User: The target is shikimate kinase from Cytophagales, an enzyme in the pathway leading to aromatic amino acids. Where does this 78-residue minibinder sit on it?

Target sequence: MGDKIVLIGLPGSGKSTLGKQLSLNLHYPFYDLDELIVDHIGCSIAQFFNEKDELQFRILESTMLNKTLLLDGPLVLSTGGGAPCFYDNIELINTYSTSIYIDVPDKVLVKRLMNNAGGERPMFYKLPESAVKNKILTLKQAREEFYNQAKIKLSGADISTELIVSALGKFKS

Starting binder: SPSPRERRRRRRARREFKRAVKEIKKALRKMKQGKATKEQLEEAVEMLFEAFKFVKKLGSRRSFKIFASLFEQLLRLL

Here is the predicted structure of the unmutated complex.
Amino acid sequence: MGDKIVLIGLPGSGKSTLGKQLSLNLHYPFYDLDELIVDHIGCSIAQFFNEKDELQFRILESTMLNKTLLLDGPLVLSTGGGAPCFYDNIELINTYSTSIYIDVPDKVLVKRLMNNAGGERPMFYKLPESAVKNKILTLKQAREEFYNQAKIKLSGADISTELIVSALGKFKS
Amino acid sequence: SPSPRERRRRRRARREFKRAVKEIKKALRKMKQGKATKEQLEEAVEMLFEAFKFVKKLGSRRSFKIFASLFEQLLRLL
């Protein structure tokens, strides 16, 4: 199946940007699970939730996760913040990949989300800073137990691809 | 090479996985006969993740492919 690396963490942690950078460094293909989902359903995730429900989304998400982990060869995958937290997805991720929790301080997450509060993340769209902060704290409290099951945890405001490559080397030695 | 105890454990896991797959396929067929209820979908997901425990014990790409295929079949009923 090849060397698979999966980045997980809260919204605003920079998983997709780091994942793209890491994939270029390692010469692995990069996938973003939310983009794969959008490509599959032909509409936004927000529209999917409005037309369907969370149960159907989580079944879709797990299906796409399984299909991605079954691809031949190495890859870097970034997931949406909820993907590791539903069903036994974190166990599936840890069985077939090296998982990395990108643990960014709450204040940095809030700042990044305020700067990108446009249409990219519907849950944060047009919210005041205090509401964004409260949502992040609520998500972290609910989800951190799943993220902390990752094989590697990296904490800091500016996690670099060099830090990730170093951590992967130490973990695999 | 695996021990006799490891071979017996793997044979049992294979039997349990085959049984789980059979029950999941039965549940999927029943949902195809009508509109799947929320309860049926939730039960099927639970059955799939119970089956995943045997996928882990078997450690084979084939068992993972079967598991993933059943998840995809569930998605097509949505």

Advisor: The binder's second and third helices lie against a mostly helical surface. There the target offers hydrophobic L55, I59, L70 and L92, aromatic Y87 and Y96, and polar or charged residues such as T63, K67 and E91. All structures and binding outcomes here are computed predictions, not measurements. Each trial mutates the best binder so far, called the reference, and is compared with it.

User: What does F64L+F67Y+L75V do?

Advisor: In the binder's third helix, F64 touches target M1, N66, L69, L70 and Y96, F67 touches N66 and L92, and L75 touches I59, L60 and T63. Computed binding goes down sharply. The variant cannot be placed reliably on the target. Shrinking two hydrophobic side chains may loosen the fit, but no single mutation can be blamed.

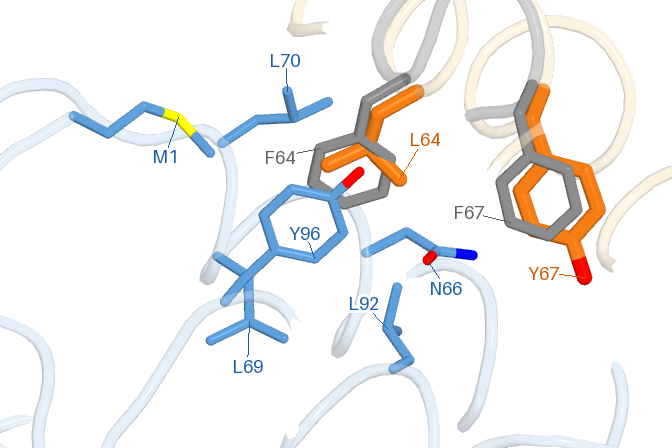
F64L+F67Y near target N66, L70, L92 and Y96, with old side chains gray, new ones orange and target residues blue. Only one of the repeated predictions is pictured each time, with dashes for its possible hydrogen bonds; the text goes by what most predictions agree on, which may be fewer bonds.

User: How about K38F+F52Y+L75Y?

Advisor: In the second helix, binder K38 rests on target L55, and F52 on E91, L92 and Y96. Binder L75 covers target I59, L60 and T63. The combination is predicted to be very damaging, and no dependable bound arrangement emerges. The added bulk may be hard to accommodate.

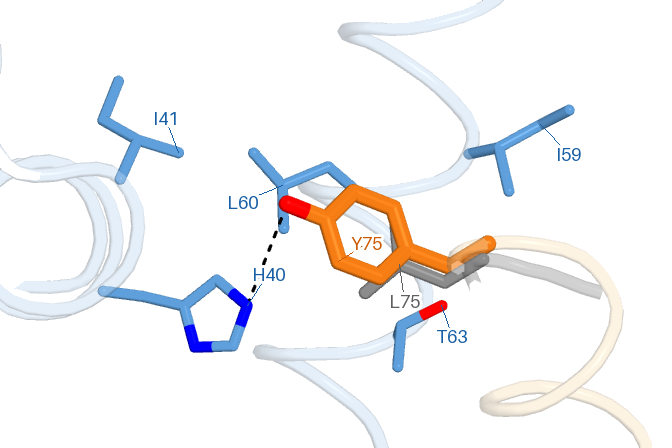
L75Y near target H40, I59, L60 and T63.

User: And L41A+F52I+F67A?

Advisor: Binder L41 meets target L55 and I59, while F52 and F67 share target L92 among their contacts. This trial is expected to hurt greatly. The binder shifts: A41 has no lasting contact, A67 only grazes target L70, and I52 touches target L92 and makes a backbone hydrogen bond with Y96. Together, the smaller side chains probably give up too much hydrophobic surface.

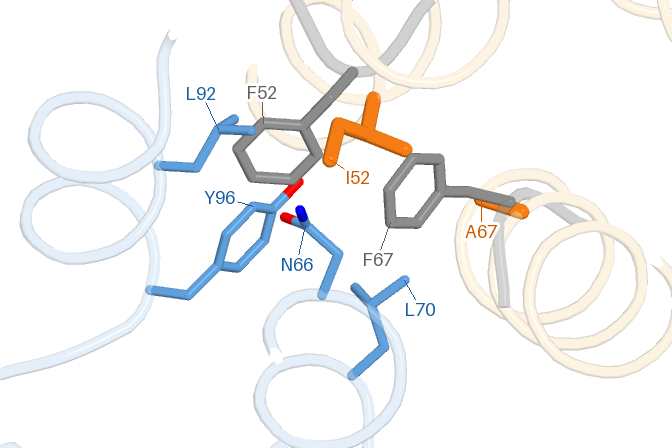
F52I+F67A near target N66, L70, L92 and Y96, with the old binder overlaid on the new pose.

User: What happens with F52L alone?

Advisor: The binder's F52 ring spans target E91, L92 and Y96. With leucine, computed binding goes far down. L52 retains only L92, suggesting that this shorter, branched side chain lacks the reach the position needs, even though it is hydrophobic.

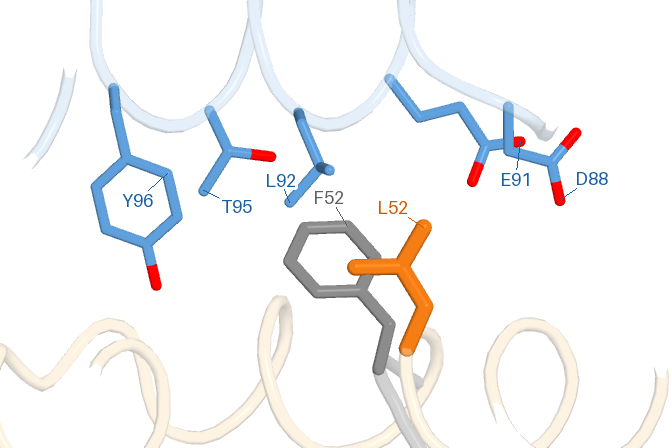
F52L beside target E91, L92 and Y96.

User: What about V45A?

Advisor: Binder V45, in the second helix, sits against target I59 and Y87. Alanine is predicted to be highly damaging. It makes no consistent contact, and binder F71 also loses target I59. A lone methyl group probably leaves this space unfilled.

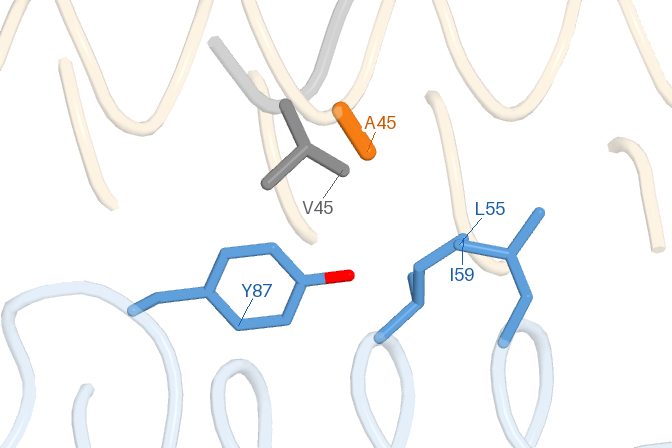
V45A beside target L55, I59 and Y87.

User: And V45H?

Advisor: This replaces the same valine against target I59 and Y87. The mutation is expected to help, and it enters the reference. H45 keeps both contacts and adds a hydrogen bond to target S62, so its ring plausibly supplies both bulk and a polar partner. Elsewhere, binder K38 gains a salt bridge with target D53, while binder R61 loses its hydrogen bond to the backbone of target L70.

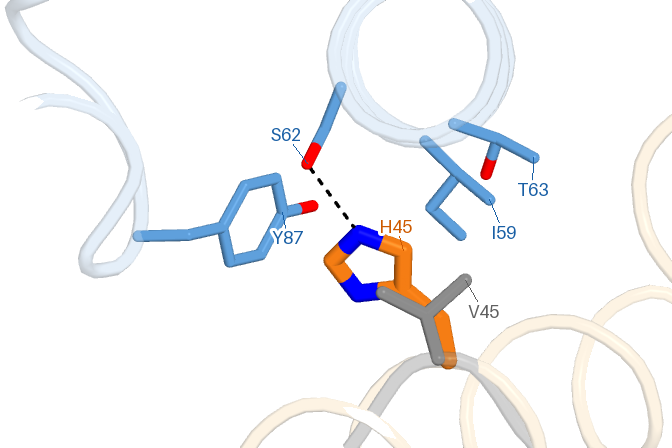
V45H near target I59, S62 and Y87, with the old binder overlaid on the new pose.

User: What comes of F52M+K53Y+E72S?

Advisor: Binder F52 now touches target E91, L92, T95 and Y96, K53 has no stable partner, and E72 leans on target K67. The set is predicted to be tolerated, with no clear gain, so the reference stands. M52 reaches target N66, L70, L92 and Y96. Y53 touches target L92 and hydrogen-bonds to E91, and S72 hydrogen-bonds to K67. Losses elsewhere, including the salt bridge from binder K56 to target E91, may offset these additions.

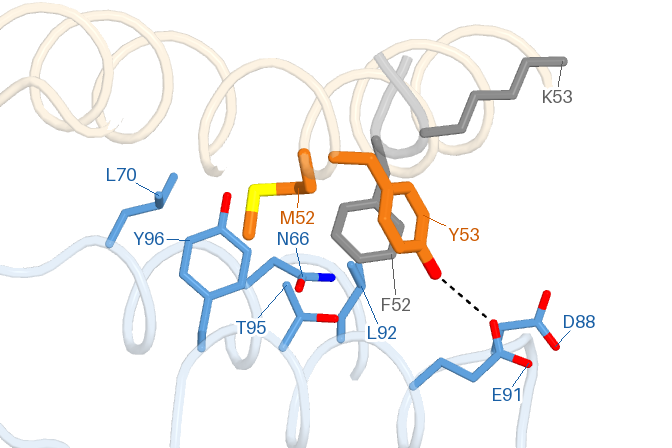
F52M+K53Y near target N66, L70, E91, L92 and Y96.

User: How does K38D fare?

Advisor: Binder K38 pairs with target D53 and lies against L55 and Q56. Computed binding goes down. D38 keeps L55 and hydrogen-bonds to Q56, but puts a negative charge beside D53. Losing the salt bridge probably contributes, and repulsion may add to the cost.

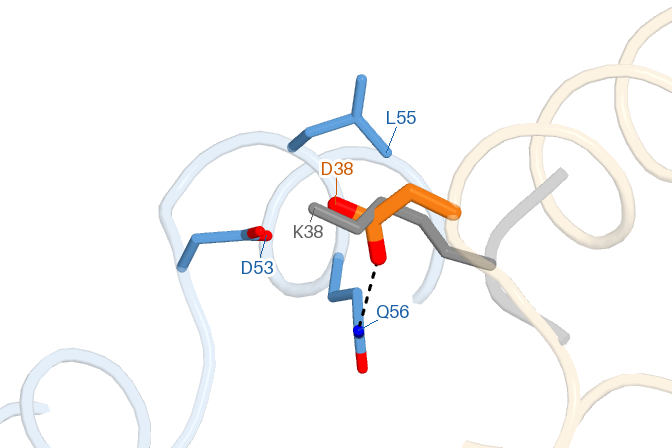
K38D beside target D53, L55 and Q56.

User: What does F64R do?

Advisor: In the reference, binder F64 rests on target M1, L70 and Y96. Arginine is expected to hurt. It holds M1 and L70 but loses Y96, and a flexible, charged side chain probably suits this largely nonpolar patch less than a ring does.

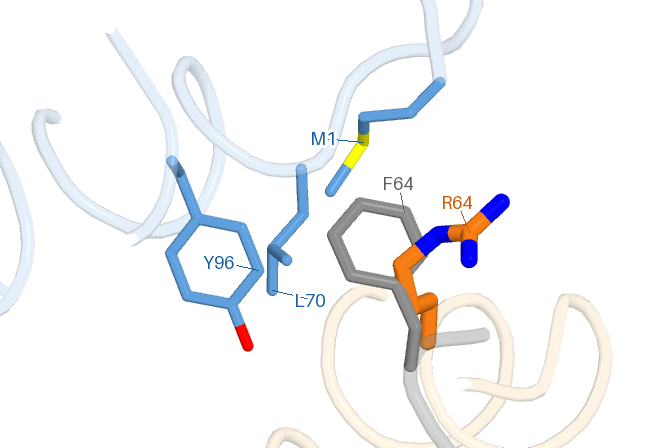
F64R beside target M1, L70 and Y96.

User: And H45F+L74Y+L78P?

Advisor: Binder H45 engages target I59, S62 and Y87, L74 touches T63, and the terminal L78 touches I59, L60 and T63. The trio is predicted to be severely damaging, leaving the binder's placement uncertain. Phenylalanine cannot form histidine's hydrogen bond, and tyrosine and proline may disturb the fit near the binder's end, but these effects cannot be separated.

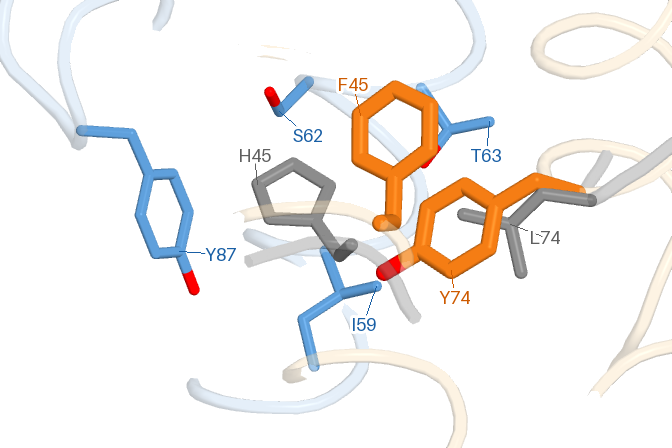
H45F+L74Y near target I59, S62, T63 and Y87, with the variant overlaid on the reference pose.

User: What about K38N?

Advisor: The starting point is again the binder lysine that bridges to target D53 and touches L55 and Q56. Asparagine is expected to hurt. It hydrogen-bonds to D53 and Q56, while binder E42 loses target L55 and I59. In this reference, neutral hydrogen bonds apparently do not replace the charge pair.

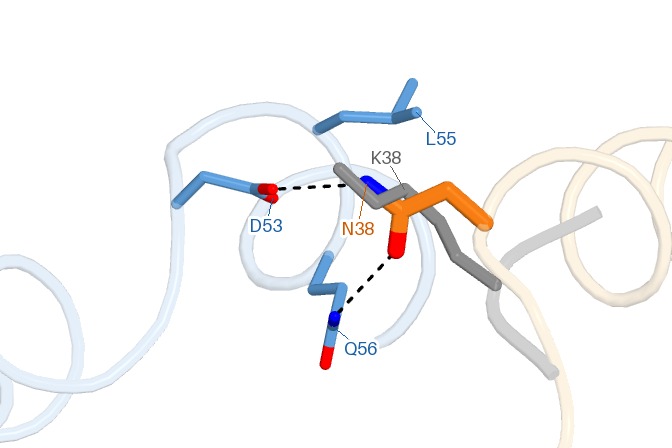
K38N beside target D53, L55 and Q56.

User: What does K53Y do by itself?

Advisor: Binder K53, in the second helix, has no regular contact with the target. Computed binding stays about level, and the reference is unchanged. Y53 hydrogen-bonds to target D88, while binder K56 trades its salt bridge with target E91 for contact with T95, possibly an even exchange.

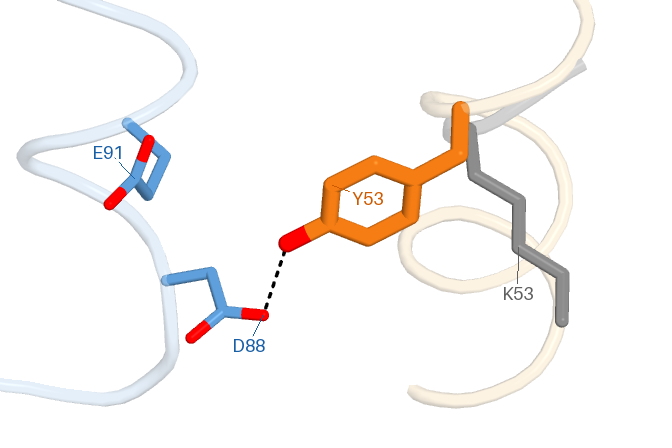
K53Y beside target D88 and E91.

User: And L74S?

Advisor: Binder L74, late in the third helix, touches only target T63. Computed binding goes down steeply, with no trustworthy bound position. That small contact does not explain so large an effect. Leucine might also support the binder's own helices, which a small, polar serine would do poorly.

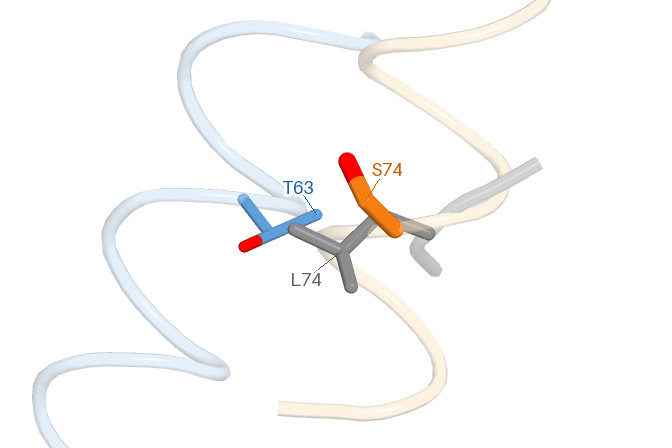
L74S beside target T63, with the variant overlaid on the reference pose.

User: How about F49Y+L74P+L75I?

Advisor: Binder F49 covers target Y87, D88, N89 and L92, and L74 meets T63. Binder L75 touches target H40, T63, M64 and K67, with a backbone hydrogen bond to H40. These mutations are expected to hurt badly, and the complex is too uncertain to assign contacts. Proline may break the third helix, although this trial does not isolate it.

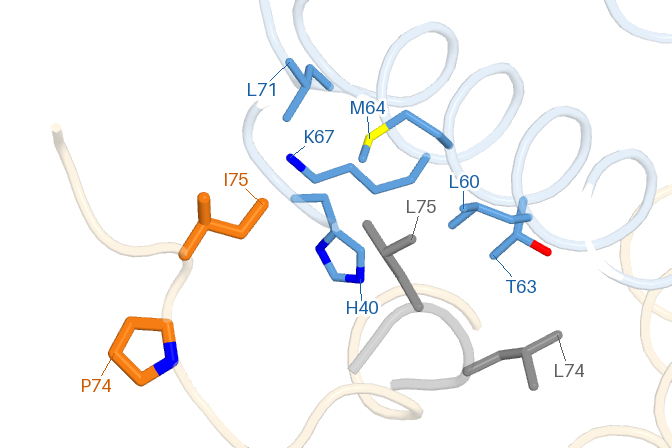
L74P+L75I near target H40, T63, M64 and K67, with the variant overlaid on the reference pose.

User: What happens with F49V+F52M+K53Y?

Advisor: Binder F49 lies on target Y87, D88, N89 and L92, F52 lies on E91, L92, T95 and Y96, and K53 lacks a steady partner. The combination is predicted to be advantageous and becomes the reference. V49 touches just target D88. M52 spreads across target N66, L70, L92 and Y96, while Y53 hydrogen-bonds to D88 and touches L92. Binder M52 and K56 both make backbone hydrogen bonds with target Y96.

Since F52M+K53Y brings no gain alongside E72S, the smaller valine may give that pair room to settle. Keeping E72 could also matter, so the credit stays with the set.

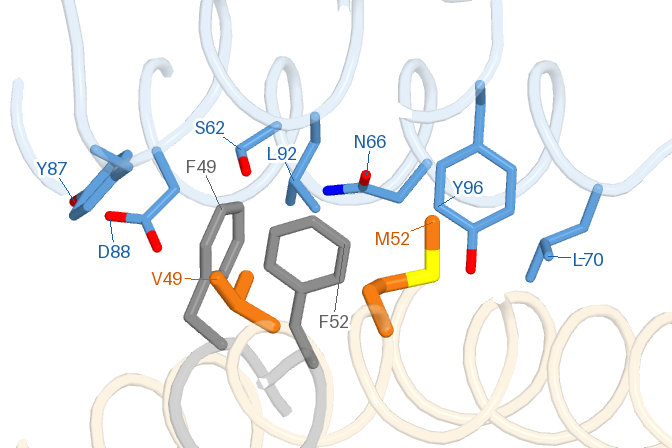
F49V+F52M near target N66, L70, D88, L92 and Y96.

User: And K38D+E72S+L75A?

Advisor: Binder K38 and E72 form salt bridges with target D53 and K67 respectively. Binder L75 touches target T63 and M64 and has a backbone hydrogen bond with H40. The set is predicted to be tolerated, with little change, and is not carried forward. D38 again sits near the like charge of target D53, but touches L55 and hydrogen-bonds to Q56. S72 hydrogen-bonds to K67, and A75 keeps the H40 bond. New contacts from binder L41 to target Q56 and binder L78 to target K52 may compensate, so the cost of K38D seems to depend on context.

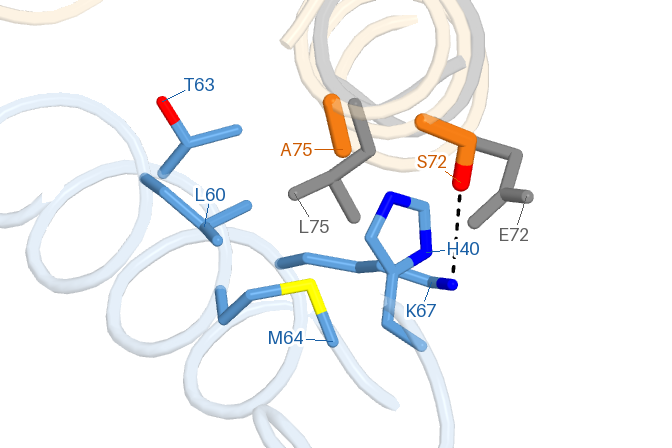
E72S+L75A near target H40, T63, M64 and K67.

User: What does H45Q do?

Advisor: Binder H45 nestles against target I59, S62 and Y87, hydrogen-bonding to S62. With glutamine, computed binding goes down. Q45 preserves the I59 contact and the hydrogen bond but loses Y87, which suggests that the ring's fit matters beyond its polarity.

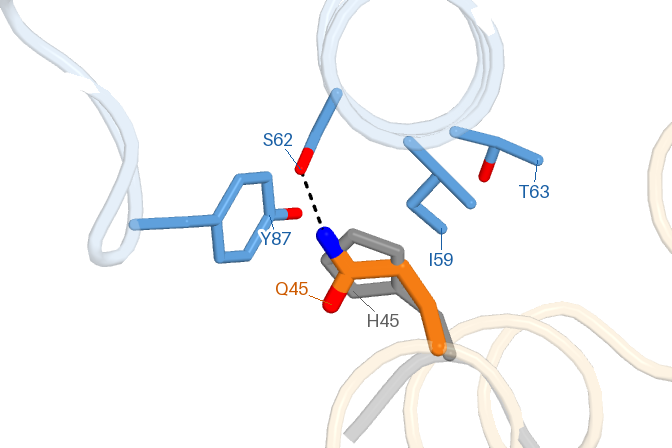
H45Q beside target I59, S62 and Y87.

User: Which design is best overall?

Advisor: It is the one carrying V45H+F49V+F52M+K53Y, whose computed binding is far above the start's, with a confidently predicted interface.

Final binder: SPSPRERRRRRRARREFKRAVKEIKKALRKMKQGKATKEQLEEAHEMLVEAMYFVKKLGSRRSFKIFASLFEQLLRLL

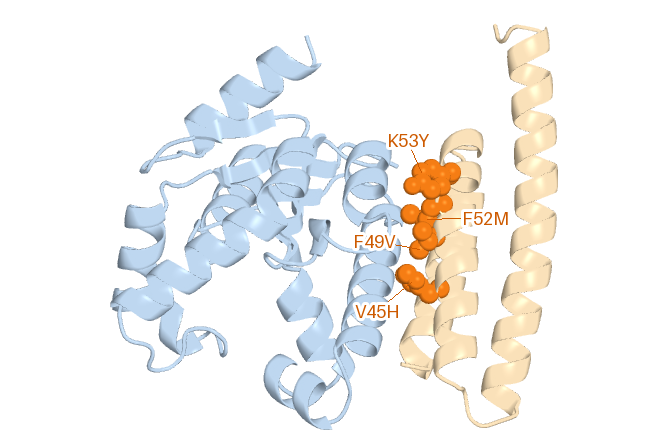
The final complex, with the target pale blue, the binder pale orange and side chains that differ from the start as orange spheres.

User: What does this target want from a binder?

Advisor: The predictions favor histidine at binder position 45, fitting against target I59 and Y87 while hydrogen-bonding to S62. At 52 they favor a hydrophobic side chain long enough to span target L92 and Y96, either phenylalanine or methionine, with the best result from M52 alongside V49 and Y53. In the third helix they favor aromatic F64 against target M1, L70 and Y96, and leucine at 74. Binder F71 also makes broad contact, though no trial tests it.

Binder K38, R61 and E72 complement the charges of target D53, D72 and K67 respectively. Lysine is preferred at 38 when that position changes alone, although K38D+E72S+L75A is tolerated as a set.

The predictions argue against alanine or glutamine at 45, leucine at 52, arginine at 64 and serine at 74. They also disfavor the combinations that put proline near the binder's end or replace F67 along with other hydrophobic contact residues.